The target was a PhnB-like domain-containing protein from the Bacteroidota/Chlorobiota group.

Target sequence: MASFQHNQNKVTPCLWFNNNADEAANYYCSLFNNSKIISKSNVMVEFELEGLRILGLNGGPQFPHTEAFSLIVECTDQHELDQLWHSLIADGGSEGRCGWCKDKFGLSWQLIPSGFYRMMSEGTHIQKQKVMDALMPMNKIVLEDLEKAFKSD

Starting minibinder sequence: SANRDLLEVLKDFARRLRRVLRRRGDDPEGLAAVERILAILDGVDPEVVDGRTFYALMQLIAMTRSPRDIREALRE

The predicted pose of the binder on its target:
Amino acid sequence: MASFQHNQNKVTPCLWFNNNADEAANYYCSLFNNSKIISKSNVMVEFELEGLRILGLNGGPQFPHTEAFSLIVECTDQHELDQLWHSLIADGGSEGRCGWCKDKFGLSWQLIPSGFYRMMSEGTHIQKQKVMDALMPMNKIVLEDLEKAFKSD
Amino acid sequence: SANRDLLEVLKDFARRLRRVLRRRGDDPEGLAAVERILAILDGVDPEVVDGRTFYALMQLIAMTRSPRDIREALRE
């Protein structure tokens, strides 16, 4: 059974953009395989990223994004993390610390490899300390370096 | 259990930060912030801390302390 229509969710996040919401939505949809533009006009665009429905509002420059709201992506591997990281920080985005970055529209993201959660679930106390100590000074999270810390004597 | 020690890993790092800031003596607002972080962590039920909760709580440190503070704590 195929359903091409969903009732609009009762709660939908709305992101404010400086009159470039359609550019932003197309950009984000290019980064995620399970994504689509739902509708658009000169005032707003509705789109979906990996099942998350989002409304982008062309409200102009007065409400910039802050770190108080961010999107967290659990990345399957380093290749996916690297591709997303480099795409998000391109063309006016910026690196943040400890897996955070900001894209060219000012939206904050956190890119976390699933392997980190596995290490923190399975490790000894000392292994977890070493993984945390390795992670704290990172910008982009590098899973191989966390694995080296996990395995170190 | 393994989950219980995740909170202690976080508290240990915050305590390392506190030692650094106390020894330097030049950042009373930073020291007060680390004391608030330790108070928050003391209120967390260790049985509910998993990897996602751990990463979220780690942000209390990573996003509020300077790179210098982090580097000095890593040397403790």

All structures and binding changes described here were computed by a structure prediction model rather than measured.

Modelling the binder swaps R16→L and R65→K suggested far poorer binding than that of the starting design, which remained the parent sequence. In helix 1, R16 had formed a salt bridge with target D133, whereas the uncharged leucine found no lasting partner. In a loop, K65 kept the backbone hydrogen bond to target R97. Binder L10 and M58 also lost contact with target M132. The broken salt bridge seemed the likelier cost, although neither swap was tested alone.

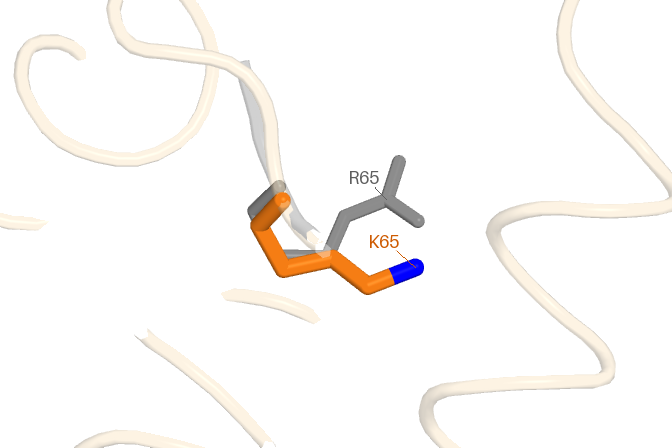
The R65→K swap, with the old side chain gray and the new one orange; target residues, blue in other close-ups, lie too far away to be drawn. Throughout, dashed lines are the polar contacts of just the one model drawn; some don't hold up in repeat predictions, and the text doesn't count them.

The predicted outcome of E8→F with R52→D was a much less stable complex. In helix 1, F8 leaned on target H125, which glutamate had only grazed. In helix 3, however, R52 had paired with target E74 and rested against target Y117, and the short aspartate kept just a faint touch on the tyrosine. Reversing the charge beside an acidic target residue probably outweighed the new aromatic contact.

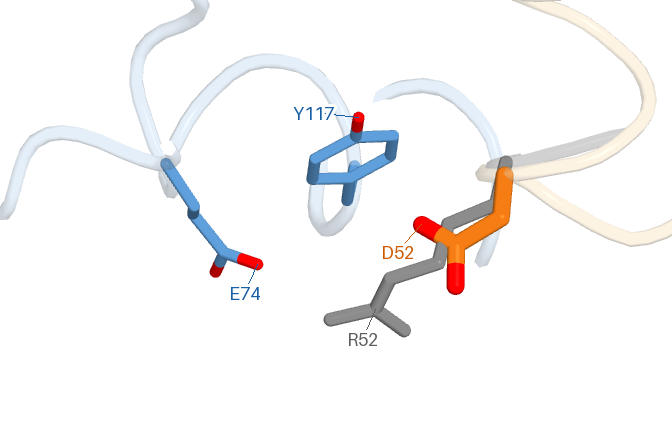
The R52→D swap beside target E74 and Y117.

The modelled interaction between the target and the R52→V, M63→D mutant suffered badly. Valine could not reproduce the salt bridge to target E74, and aspartate put a charge where M63, in helix 3, had lain against target W100. Either change might have mattered, but the binder could not be placed reliably, so its new contacts were unknown.

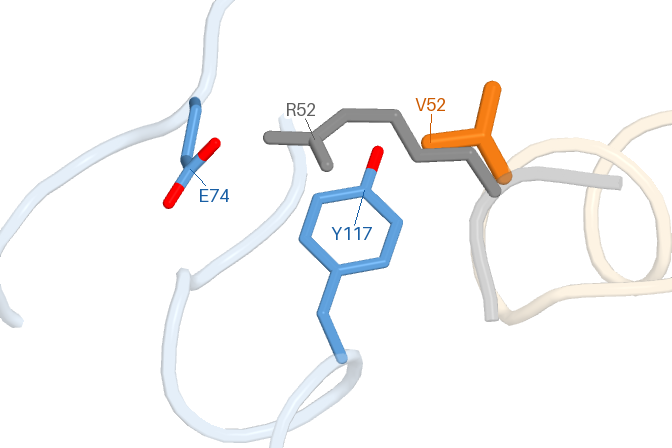
The R52→V swap, shown with target E74 and Y117.

After F13→Y and R16→G, both in helix 1, predicted binding was far worse than that of the parent sequence. F13 had nestled against target M132 and M136, next to the salt bridge between R16 and target D133. No trustworthy arrangement of the complex emerged. Possible causes included a polar hydroxyl among the methionines, the missing positive charge and the tendency of glycine to loosen helices.

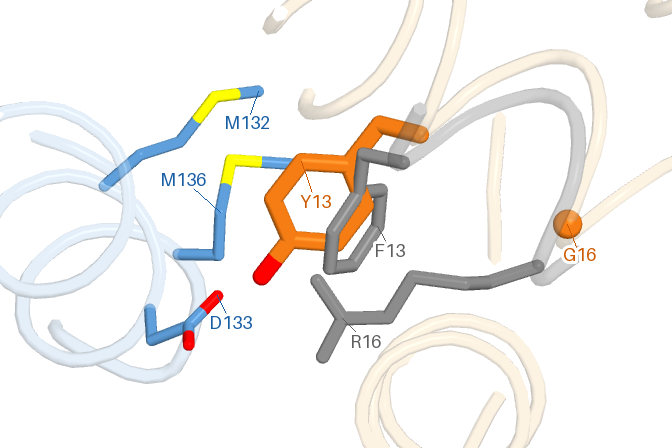
The F13→Y and R16→G swaps with target M132, D133 and M136.

The mutant combining R16→L and P67→D was predicted to bind more weakly than the parent sequence. Leucine again gave up the salt bridge to target D133, and binder L10 slipped off target M132. In helix 4, P67 had sat against target R97, while aspartate only skimmed that arginine and target P137, forming no salt bridge despite its suitable charge. A new hydrogen bond from binder Q59 to target Q110 was apparently too little compensation.

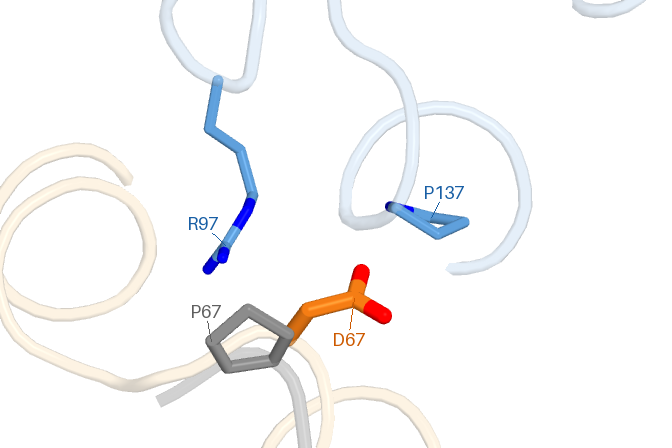
The P67→D swap near target R97 and P137.

Modelling G51→A with Y55→L, both in helix 3, suggested essentially unchanged binding. Alanine reached target Y117, which glycine had scarcely touched. Leucine kept the tyrosine's contacts with target I112 and F116 and added Y117, but could not hydrogen-bond to target Q110 or the C98 backbone. Binder Q59 took over both bonds, abandoning its own to target W100, and this exchange may have explained the tolerance. Neither swap was carried forward.

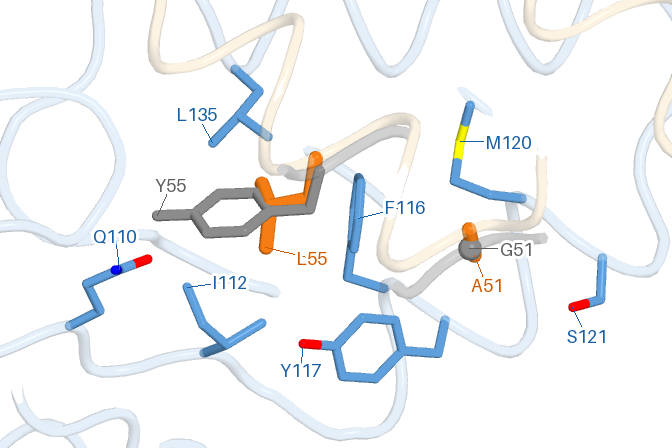
The Y55→L and G51→A swaps among target residues including Q110, I112, F116 and Y117.

Together, V9→Y and M63→I greatly destabilized the computed complex. In helix 1, V9 had fitted among target K128, Q129 and M132. Tyrosine kept only the methionine contact and reached over to hydrogen-bond with target D133. Meanwhile, binder L6 shifted from target M120 and K128 to M132, with which binder L10 lost contact. Since I63 still met target W100, a plausible reading was that the large ring disturbed the seating of helix 1.

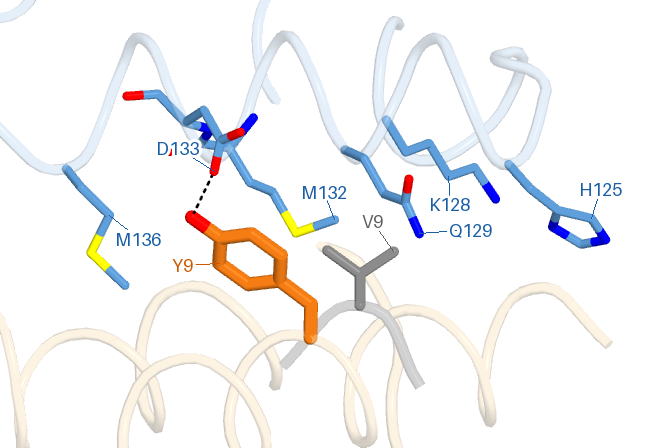
The V9→Y swap among target residues including K128, Q129, M132 and D133.

With M58→S and P67→K, the predicted interaction deteriorated sharply. M58, in helix 3, had filled a nonpolar patch formed by target C98, M132, L135 and M136, for which serine was probably too small and polar. Lysine introduced a positive charge where proline had met target R97. Both explanations rested on the parent structure, because the mutant's position on the target was uncertain.

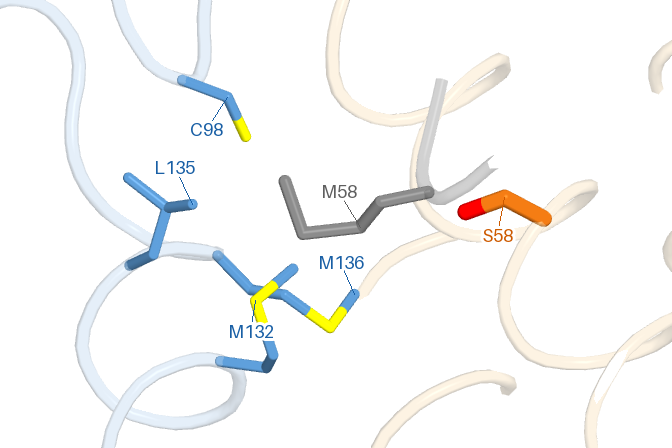
The M58→S swap with target C98, M132, L135 and M136.

Binding after D12→Y and R52→Y was expected to be worse than that of the parent sequence. In helix 1, Y12 made fuller contact with target Q129 than aspartate had. Y52 still lay against target Y117, but offered target E74 a neutral hydrogen bond in place of a salt bridge. Aspartate, valine and tyrosine at this position had all appeared in poorer mutants, consistent with a need for the arginine's charge.

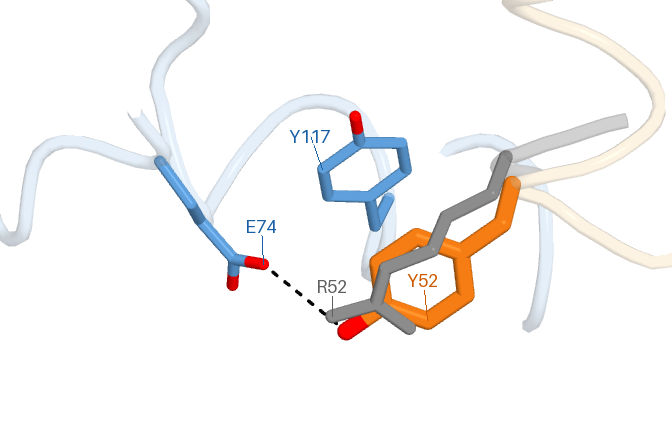
The R52→Y swap beside target E74 and Y117.

On evaluation, the V9→I, G51→I mutant was predicted to bind about as strongly as the parent sequence. I9 preserved the valine's contacts and added target H125, while I51 spread across target Y117, M120 and S121. Both sites seemed to accept extra aliphatic bulk without a net benefit, and the swaps were not kept. Binder L10 lost target M132 here too, suggesting that this contact was dispensable.

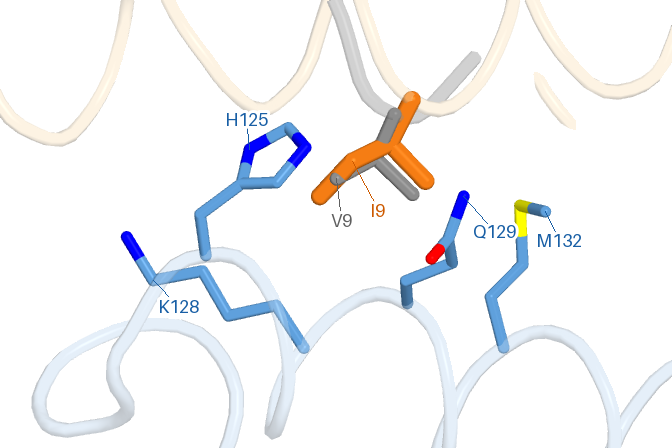
The V9→I swap with target H125, K128, Q129 and M132.

Calculations on F13→Y with Q59→M pointed to far poorer binding. Y13 retained the contacts with target M132 and M136, but brought a hydroxyl into those greasy surroundings. In helix 3, M59 rested on target C98 and W100 without the glutamine's hydrogen bond to the tryptophan. An unpaired hydroxyl, the loss of a polar partner for the target, or both could have been responsible.

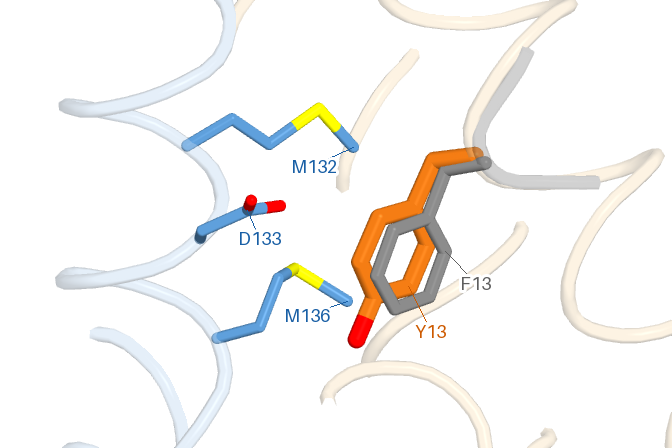
The F13→Y swap with target M132, D133 and M136.

The computed outcome of A2→I with R16→L was a strongly destabilized complex. At the start of helix 1, A2 had made a backbone hydrogen bond to target K128, whereas isoleucine held no persistent contact. L16 once more left target D133 without its salt bridge. Every mutant lacking R16 had fared worse, whatever the accompanying swap, which strengthened the inference that this charge pair mattered.

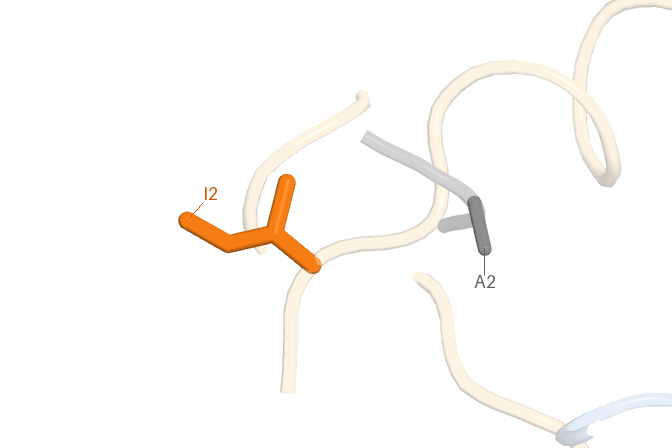
The A2→I swap, with the old binder laid onto the new pose and no target residue near enough to be drawn.

The predicted interaction of the E8→T, F54→M mutant with the target suffered heavily. T8 made closer contact with target H125 than glutamate had. In helix 3, the F54 ring had been wedged against target F116, M120 and M132, but methionine merely brushed the latter two. Hydrophobicity alone seemed insufficient at a site that a broad, rigid ring had filled.

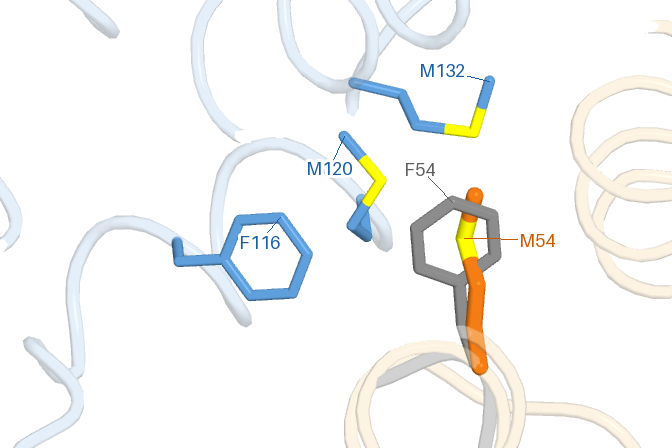
The F54→M swap with target F116, M120 and M132.

After L10→I and L74→H, modelled binding fell far below that of the parent sequence. In helix 1, I10 touched target M132 as leucine had. In helix 4, L74 had spanned target D133 and P137, while histidine kept only D133, and binder I70 picked up the proline. The more polar ring may have suited the site poorly, but these modest contact changes did not explain so large a drop.

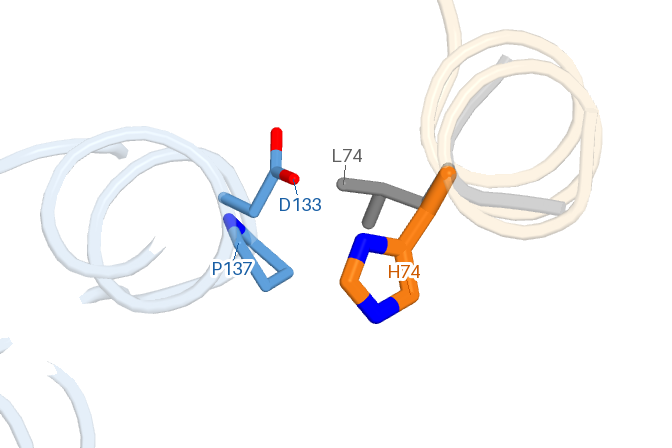
The L74→H swap beside target D133 and P137.

A mutant pairing D12→T with L74→H was predicted to bind much more weakly than the parent sequence. Threonine, like aspartate, hardly reached target Q129. H74 again kept target D133 but not P137, and binder L10 and M58 both lost target M132. Two poor results with different, mild partner swaps cast suspicion on the histidine without isolating it.

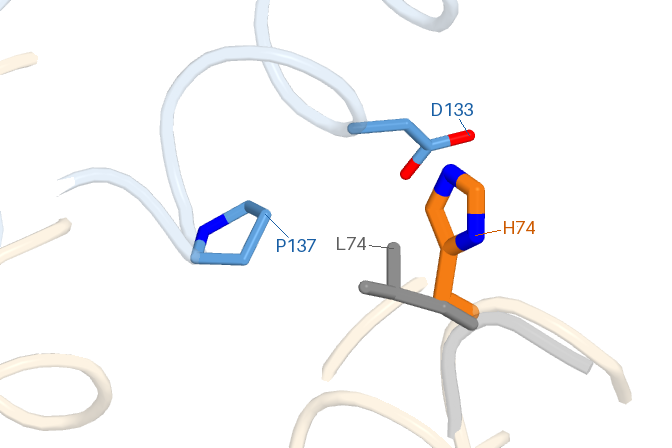
The L74→H swap in this mutant, with target D133 and P137.

Modelling A56→R with L74→V suggested better binding to the target. In helix 3, A56 had made no regular contact, and arginine only glanced off target I72. V74 stayed against target D133 and left target P137 to binder I70, while binder M58 lost target C98. Histidine had produced much the same pattern around position 74, so the contacts did not account for the gain. A small nonpolar residue may have fitted better there, or the arginine may have helped. Both swaps entered the parent sequence.

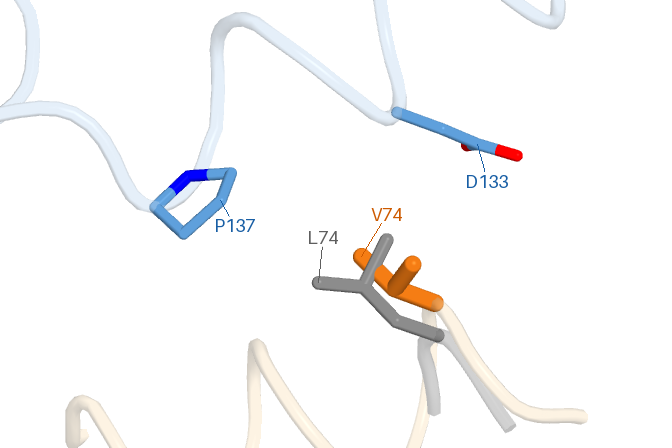
The L74→V swap beside target D133 and P137.

Made on this new parent, M63→Y and I70→W left the predicted complex far less stable. Y63 kept target W100 and added contact with target R97, including a hydrogen bond to its backbone. In helix 4, W70 retained the isoleucine's contacts with target M136 and P137 and extended to R97 and C98. These gains did not explain the decline, although two bulky rings converging on target R97 might have crowded the interface. The swaps were set aside.

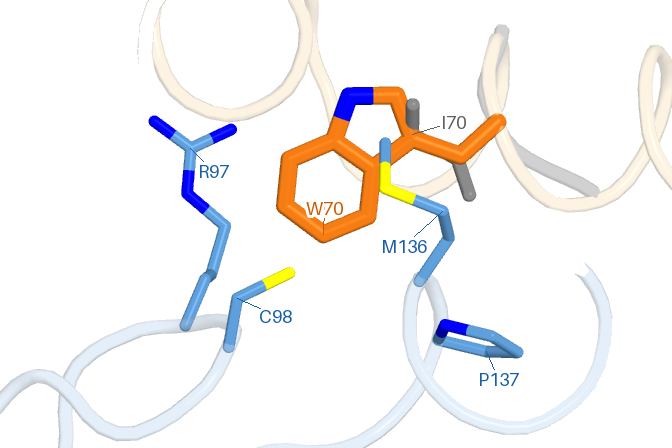
The I70→W swap with target R97, C98, M136 and P137.

With L6→N and I61→F, the modelled interaction improved over that of the parent sequence. In helix 1, N6 preserved the leucine's contacts with target M120 and K128, and its amide added hydrogen bonds to the M120 backbone and to K128. In helix 3, F61 reached both target M132 and M136, where isoleucine had met only M136; flexible methionines generally pack well around aromatic rings. Binder D12 also gained a hydrogen bond to target H125, although binder Y55 lost contact with target F116. Either swap could have supplied the benefit, and both were kept.

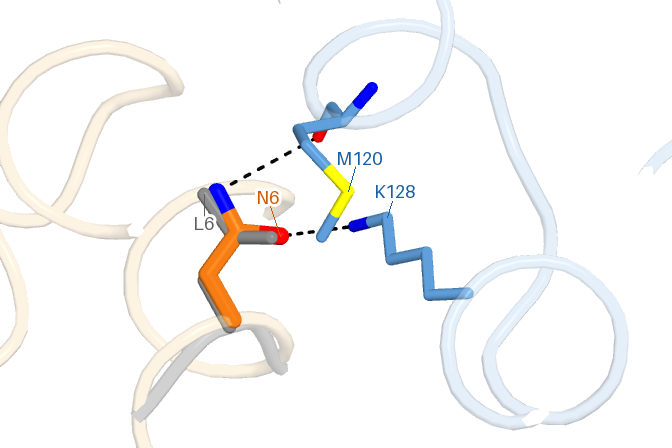
The L6→N swap with target M120 and K128.

The best design of the series carried L6→N, A56→R, I61→F and L74→V. Its interface was modelled with confidence, and it was predicted to bind far better than the starting design.

Final sequence: SANRDNLEVLKDFARRLRRVLRRRGDDPEGLAAVERILAILDGVDPEVVDGRTFYRLMQLFAMTRSPRDIREAVRE

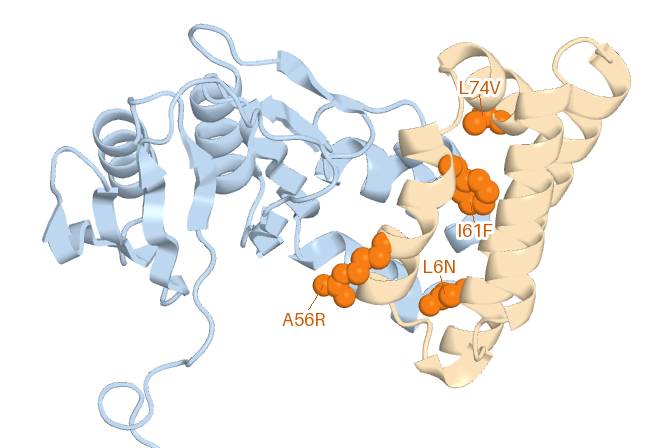
The whole final complex, with the target pale blue, the binder pale orange and the side chains that differ from the start as orange spheres.

Overall, the predictions favored a binder that covered the target's methionine-rich surface, around M120, M132 and M136, with well-fitted nonpolar side chains. In the binder, these were phenylalanines at 13, 54 and 61, methionine at 58, and valine or isoleucine at 9, bordered by the compact I70 and V74. Around this core, the favored polar residues each had a partner: R16 and R52 formed salt bridges with target D133 and E74, respectively, N6 bonded to target M120 and K128, and Y55 and Q59 supplied hydrogen bonds around target C98, W100 and Q110.

Because the swaps came in pairs, each preference remained an inference. Within that limit, the predictions argued against removing either salt-bridging arginine, adding a hydroxyl at binder position 13, giving up the ring at 54, placing a small polar residue at 58 or putting histidine at 74. They also disfavored mutants with large aromatics at 9, or at 63 and 70 together, even when those rings made new contacts with the target.